Student: Which surface of the target does this nanobody cover?

Tutor: A largely helical patch, with its neighbouring loops, on a LAGLIDADG homing endonuclease domain-containing protein. Every structure and binding effect we discuss is computed, not measured.

Student: Here is the target: MRVSVSRIKIVIFCNEKLGLKTGNKVKQQVDIPNWIKGNLEFEKACMRGLMDTDGCVFHECHNIKGKKYCYPRLSFVTASIPLRNSVVGILQKLHLNPKIRGTNQRYVQIEEKEKIKEYFKLIGSSNPKHLNKLNF

And the starting nanobody, numbered sequentially rather than by an antibody scheme: QVQLVESGGGLVQAGGTLKLSCAASGSISSFYWVAWYRQAPGKQRELVASIYNNGNTDYADSVKGRFTISKDNAENTLYLRMNSLKPEDTAVYYCKALELSYDYYYNYWGQGTQVTVSS

The two are predicted to dock like this:
Amino acid sequence: MRVSVSRIKIVIFCNEKLGLKTGNKVKQQVDIPNWIKGNLEFEKACMRGLMDTDGCVFHECHNIKGKKYCYPRLSFVTASIPLRNSVVGILQKLHLNPKIRGTNQRYVQIEEKEKIKEYFKLIGSSNPKHLNKLNF
Amino acid sequence: QVQLVESGGGLVQAGGTLKLSCAASGSISSFYWVAWYRQAPGKQRELVASIYNNGNTDYADSVKGRFTISKDNAENTLYLRMNSLKPEDTAVYYCKALELSYDYYYNYWGQGTQVTVSS
């Protein structure tokens, strides 16, 4: 598809305008602009920008009867319910099985190793911290 | 609890036209998006077309210009008009709807309708 809007410009917009950490107030309820919604390539670029800023990739480890089990997690956090819902919508459309987590339901997580791999195939990342934490 | 029922599938010759319908037992105006997926034998289910509650639509590259997604909120029905059908469009077609709320979301899937395109 030929896209007149640069994917890099969409990534930068979502990183700078939607992905601001700490201090974002729930009262404003920021969300993805309507011109991004329903355009899959724009949504992918937006998701990448959001994850580069407010996302985390980590291993969640549990000790059960002396044995340690570690599972990869891809997690995105926001105080904005409209933005959280938009992220869920994108990830559900891509069949990535997102889960809403956390006491205040502010986290969207992909919790299956194969779905995390598919996320990086479809969306990518510019954040070396995320890429270095993956044993793929 | 919403149920989705697809219809309109069948056997058609290459170059032909079909119109699929997906009837919802409840209001479709409340869905965040509704979409058509398809699954050919031995392949993964793939997104064909989507329509958001704001009216925006998108299409897989393989169907752009040939397929049109639409919905009728009064009739609670999602449509897929398929023109210039090709044998590679042969698949089971499913409708899917995503309902989003403040603290939950639900996925609804139809049972599927078979589309077979002969050479």
């Amino acid at each position: 598809m030929r896209v007149s809007v640069s994917r890099i410009k969409i990534v930068i917009f979502c990183n700078e305008k939607l992905g601001l950490k700490t201090g974002n107030k729930v009262k404003q309820q920021v969300d993805i602009p309507n011109w991004i919604k329903g355009n899959l390539e724009f949504e992918k670029a937006c998701m990448r920008g959001l994850m580069d800023t407010d996302g985390c990739v980590f291993h969640e480890c549990h000790n059960i009867k002396g044995k340690k089990y570690c599972y990869p997690r891809l997690s995105f956090v926001t105080a904005s319910i409209p933005l959280r819902n938009s992220v869920v919508g994108i990830l559900q459309k891509l069949h990535l099985n997102p889960k809403i987590r956390g006491t205040n339901q502010r986290y969207v997580q992909i919790e299956e190793k194969e779905k995390i791999k598919e996320y990086f195939k479809l969306i990518g990342s510019s954040n070396p911290k995320h890429l270095n934490k993956l044993n793929f | 609890q919403v149920q989705l029922v697809e219809s309109g599938g069948g056997l058609v010759q290459a170059g032909g036209t079909l119109k699929l319908s997906c009837a919802a037992s409840g209001s479709i105006s409340s869905f965040y998006w509704v979409a058509w997926y398809r699954q050919a034998p031995g392949k993964q289910r793939e997104l064909v077309a989507s329509i958001y509650n704001n009216g925006n639509t998108d299409y897989a590259d393989s169907v752009k210009g040939r397929f049109t997604i639409s919905k009728d909120n009064a009739e609670n029905t999602l449509y897929l008009r398929m023109n210039s059908l090709k044998p590679e469009d042969t698949a089971v077609y499913y409708c899917k709807a995503l309902e989003l709320s403040y603290d939950y979301y639900y996925n609804y899937w139809g049972q599927g309708t078979q589309v077979t395109v002969s050479s």

The first round changes the binder's Tyr52 to Trp and Leu100 to Gln. What do the originals touch?

Tutor: Tyr52, in CDR2, lies against the target's Lys37, Gly38 and Lys93 and hydrogen-bonds to Glu43 and Lys93. Leu100, in CDR3, rests on target Asn85. The predicted effect is strongly negative, with no reliable placement of the binder. Losing the tyrosine hydroxyl may matter, but either substitution could be responsible.

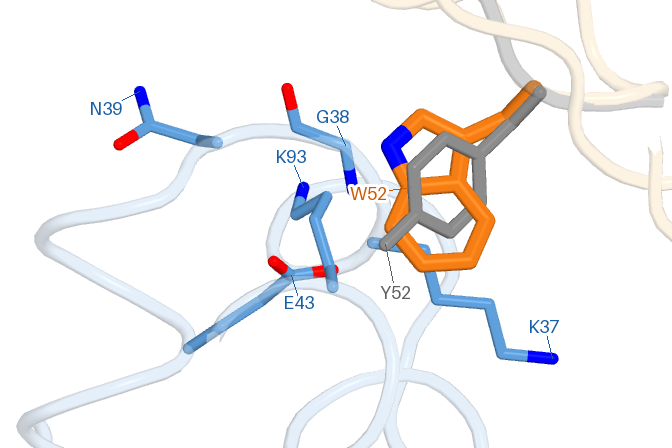
Tyr52 to Trp, overlaid on the earlier pose near Lys37, Glu43 and Lys93, with the old side chain gray, the new one orange and target residues blue. Throughout, dashed lines are the polar contacts of just the one model drawn; some don't hold up in repeat predictions, and the text doesn't count them.

Student: What about Tyr52 to Glu with Leu98 to Thr?

Tutor: Leu98, in CDR3, leans on the target's Gln92. This pair is predicted to be very damaging, and the binder's position becomes uncertain. Glutamate might be repelled by target Glu43, though the accompanying change clouds that inference.

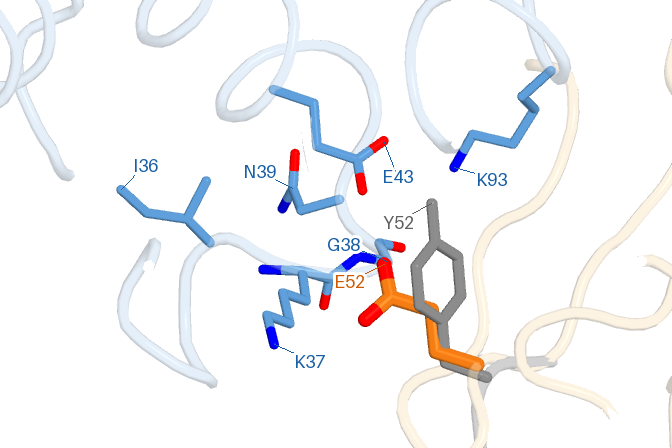
Tyr52 to Glu, overlaid on the earlier pose near Lys37, Glu43 and Lys93.

Student: And Tyr32 to Asp with Ser101 to Gly?

Tutor: Tyr32, in CDR1, covers the target's Gly89 and hydrogen-bonds to Ser86, while Ser101's backbone bonds to target Asn85. Predicted affinity decreases sharply, and no dependable pose emerges. Removing the ring, loosening CDR3, or both could explain it.

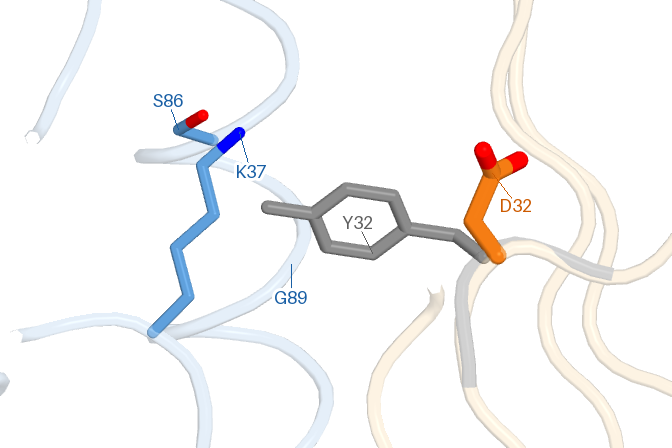
Tyr32 to Asp, overlaid on the earlier pose near Ser86 and Gly89.

Student: What does Asn56 to His do?

Tutor: This CDR2 asparagine hydrogen-bonds to the target backbone at Asn34 and Lys37. The modelled interaction gets much weaker, with no trustworthy arrangement. Backbone partners demand precise geometry, which a bulkier ring probably cannot match.

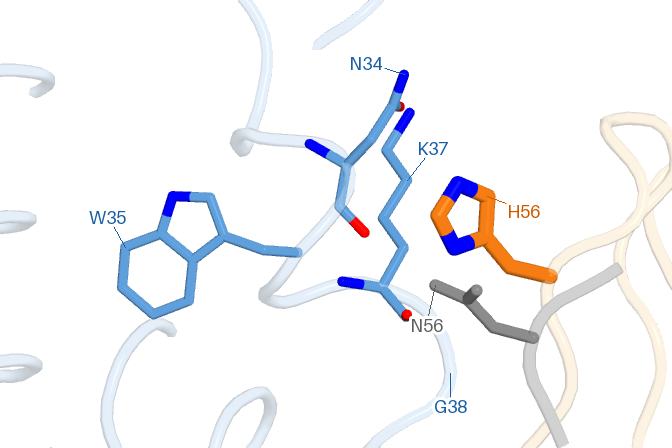
Asn56 to His beside the target's Asn34 and Lys37.

Student: How about Tyr32 to Glu?

Tutor: That replaces the ring on target Gly89 and the hydroxyl bonded to Ser86. It is predicted to be very harmful, leaving the pose unresolved. Glycine exposes a flat spot on the helix, which likely suits a ring better than a flexible acid.

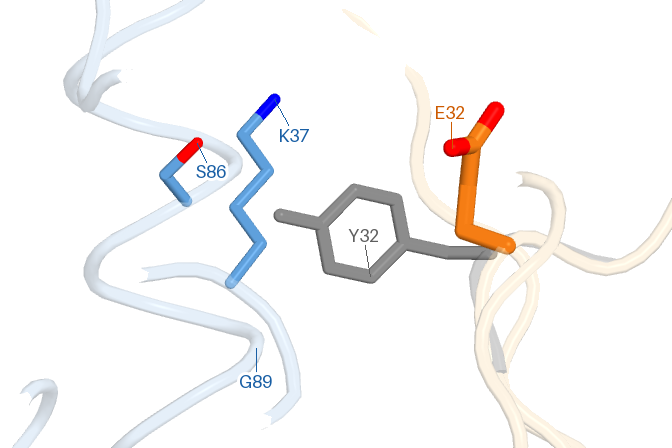
Tyr32 to Glu, overlaid on the earlier pose near Ser86 and Gly89.

Student: What happens with Asn107 to Thr?

Tutor: Asn107, in CDR3, hydrogen-bonds to the target's Gln92. Predicted affinity increases, and this becomes the running best. Threonine packs against Gln92 instead, so a compact, branched side chain may be worth more here than that bond.

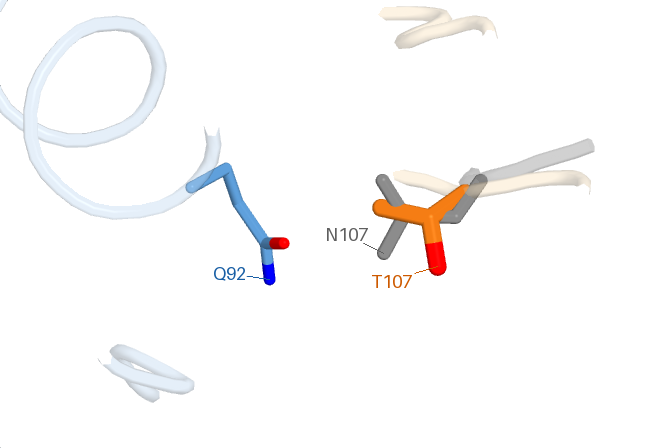
Asn107 to Thr beside the target's Gln92.

Student: With Thr107 in place, what about Tyr52 to Ser?

Tutor: Tyr52 still spans the target's Lys37, Gly38, Glu43 and Lys93. The predicted effect is heavily negative, without a convincing pose. Serine keeps a hydroxyl but presumably lacks the reach and packing surface. Tyrosine's combination of ring and distant hydroxyl would account for all three replacements.

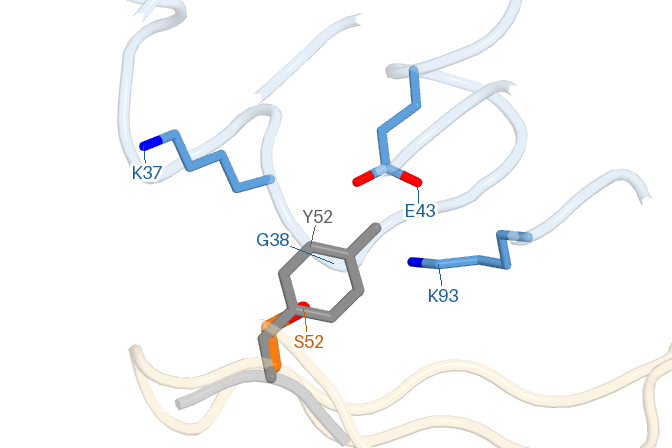
Tyr52 to Ser near Lys37, Gly38, Glu43 and Lys93.

Student: And Tyr32 to Trp with Tyr102 to Phe?

Tutor: In the running best, Tyr32 sits on target Gly89. Tyr102, in CDR3, contacts target Ile81 and bonds through its backbone to Arg84. The modelled interaction gets far weaker, and the placement is unreliable. Keeping both positions aromatic is apparently insufficient, but I cannot separate their effects.

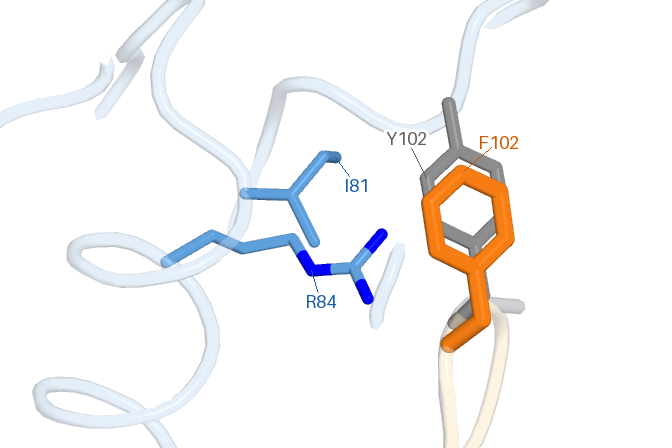
Tyr102 to Phe beside the target's Ile81 and Arg84.

Student: What follows from Tyr105 to Glu?

Tutor: This CDR3 ring lies across the target's Val88, Gln92, Pro98 and Ile100, hydrogen-bonding to Gln92 and the Pro98 backbone. The substitution is predicted to be damaging. Glutamate touches Val88, Lys99 and Ile100 and bonds to the Ile100 backbone, while binder Tyr32 gains contact with target Asn85. Those gains seemingly cannot replace a ring on this partly hydrophobic patch and its links to Gln92 and Pro98.

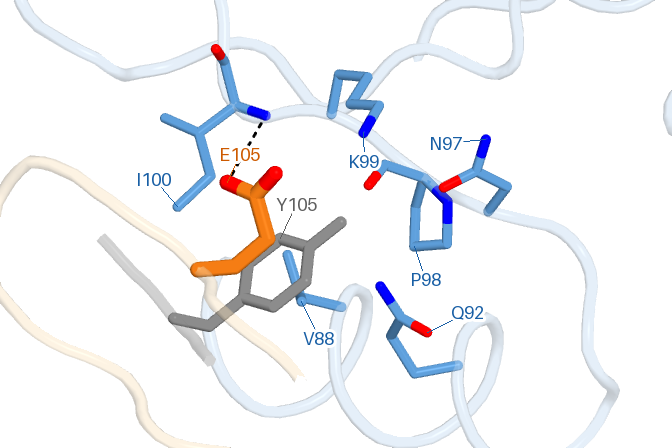
Tyr105 to Glu among Val88, Gln92, Pro98, Lys99 and Ile100.

Student: How about Ser50 to Glu with Asn56 to Gly?

Tutor: Ser50, in CDR2, only grazes target Lys93, and Asn56 holds the backbone of target Asn34 and Lys37. Predicted affinity decreases steeply, with no credible pose. Glycine has no side chain to make those bonds, and glutamate may crowd Lys93; either could contribute.

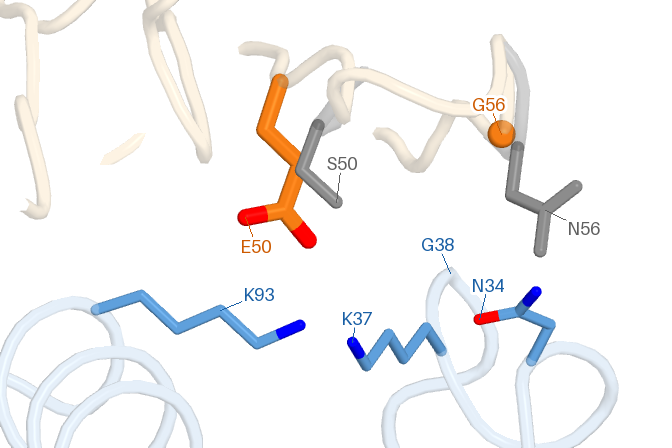
Asn56 to Gly and Ser50 to Glu near Asn34, Lys37 and Lys93.

Student: What about Tyr32 to Glu now that Thr107 is present?

Tutor: The ring being replaced rests on target Gly89. The substitution is again predicted to be very harmful, and the binder finds no clear position. Seeing this in both backgrounds supports a role for the ring.

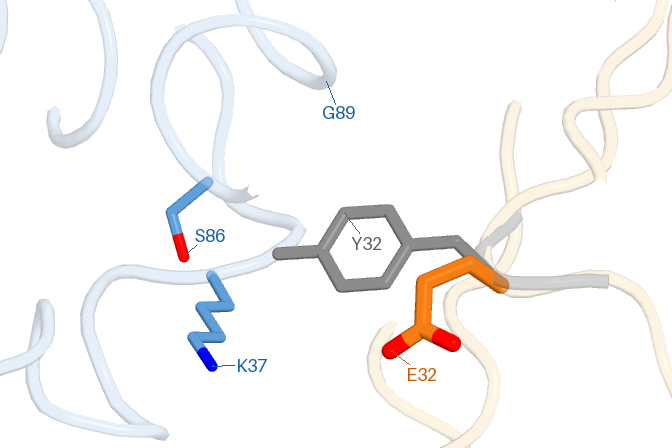
Tyr32 to Glu, overlaid on the earlier pose near Lys37, Ser86 and Gly89.

Student: And Trp33 to Gln with Tyr102 to His?

Tutor: Trp33, in CDR1, presses on the target's Gln92 and Lys93 and hydrogen-bonds to the Gly89 backbone. Tyr102 meets target Ile81 and Arg84. The predicted effect is severely negative, and the docking is uncertain. Losing tryptophan's broad face is a plausible cause, though histidine may share the blame.

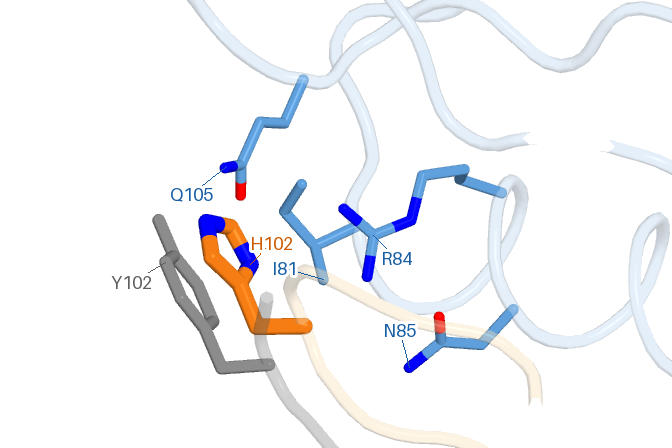
Tyr102 to His, overlaid on the earlier pose near Ile81 and Arg84.

Student: What does Ser50 to Asp do?

Tutor: The serine just brushes target Lys93. The modelled interaction gets much weaker, even though aspartate packs on Lys93 and forms a salt bridge with it. The contacts don't explain this. Perhaps an acid is costly to bury here, which would also fit the glutamate variant.

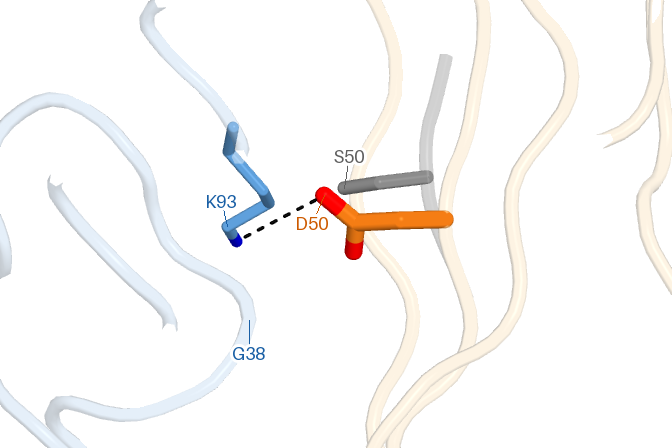
Ser50 to Asp beside the target's Gly38 and Lys93.

Student: How do Leu100 to Met and Tyr104 to Phe fare?

Tutor: Leu100 now lies on the target's Asn85 and Val88, while Tyr104, also in CDR3, hardly reaches target Ile100. Together the substitutions are predicted to be advantageous, and both enter the running best. The contact partners stay the same. Flexible methionine may fit more snugly, but neither change can be credited alone.

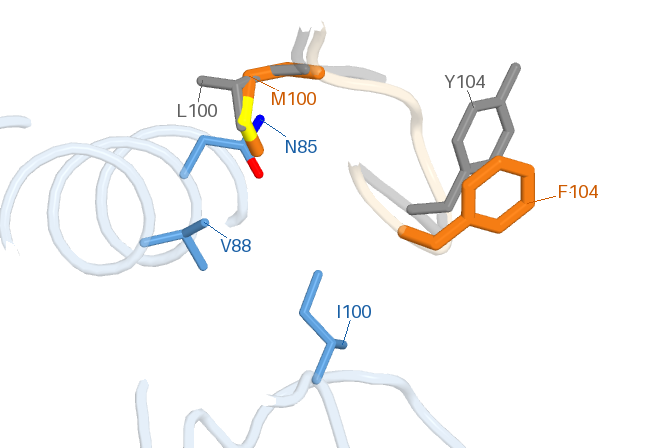
Leu100 to Met and Tyr104 to Phe near Asn85, Val88 and Ile100.

Student: What about Phe104 to Asp?

Tutor: The phenylalanine only skims target Ile100. The predicted effect is positive, so Asp104 is carried forward. Its contact is equally faint and offers no explanation. Possibly this mostly unengaged position suits a water-friendly side chain.

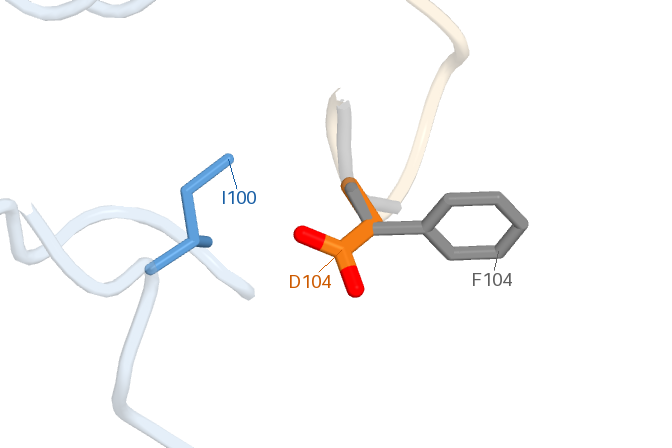
Phe104 to Asp near the target's Ile100.

Student: And Asp104 to Pro?

Tutor: Aspartate has just that marginal contact with target Ile100. Predicted affinity decreases greatly. Proline makes no lasting target contact, and other interactions disappear: binder Tyr37 with target His95, binder Asp58 with target Gly38, and binder Ser101's backbone bond to target Arg84. Proline's restricted backbone probably reshapes CDR3 and shifts the binder.

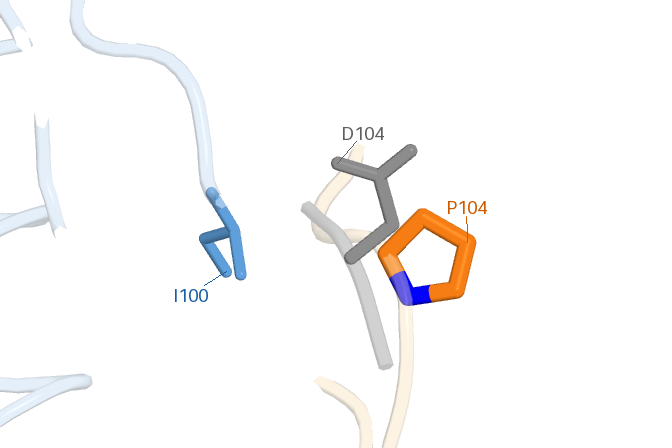
Asp104 to Pro near the target's Ile100.

Student: Which design comes out best overall?

Tutor: The one carrying Leu100 to Met, Tyr104 to Asp and Asn107 to Thr. Its predicted binding is far better than the start's, with a confidently modelled interface: QVQLVESGGGLVQAGGTLKLSCAASGSISSFYWVAWYRQAPGKQRELVASIYNNGNTDYADSVKGRFTISKDNAENTLYLRMNSLKPEDTAVYYCKALEMSYDDYYTYWGQGTQVTVSS

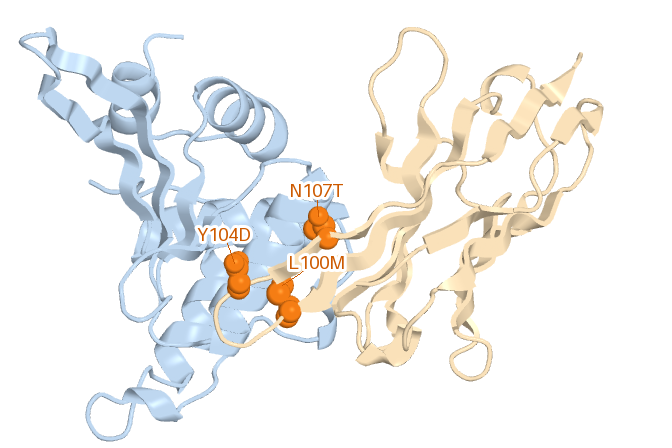
The final complex, with the target pale blue, the binder pale orange and side chains that differ from the start as orange spheres.

Student: So what does this target want from a binder?

Tutor: The predictions favor aromatic side chains around the helix bearing the target's Gly89, Gln92 and Lys93. Single substitutions support the binder's Tyr32 near Ser86 and Gly89, Tyr52 reaching Glu43 and Lys93, and Tyr105 across Val88, Gln92, Pro98 and Ile100. They also support Asn56's small amide against the target backbone. Binder Trp33, Leu98, Ser101 and Tyr102 contribute contacts too, but change only in pairs, so their individual needs are less certain.

Elsewhere on the binder, the predictions favor compact threonine at 107, small neutral serine at 50, and aspartate over phenylalanine at 104. Methionine fits at 100, although its own benefit is not isolated. They argue against shrinking Tyr52, swapping Tyr32 or Tyr105 for an acid, putting proline at 104, or adding an acid at 50 simply because target Lys93 is nearby.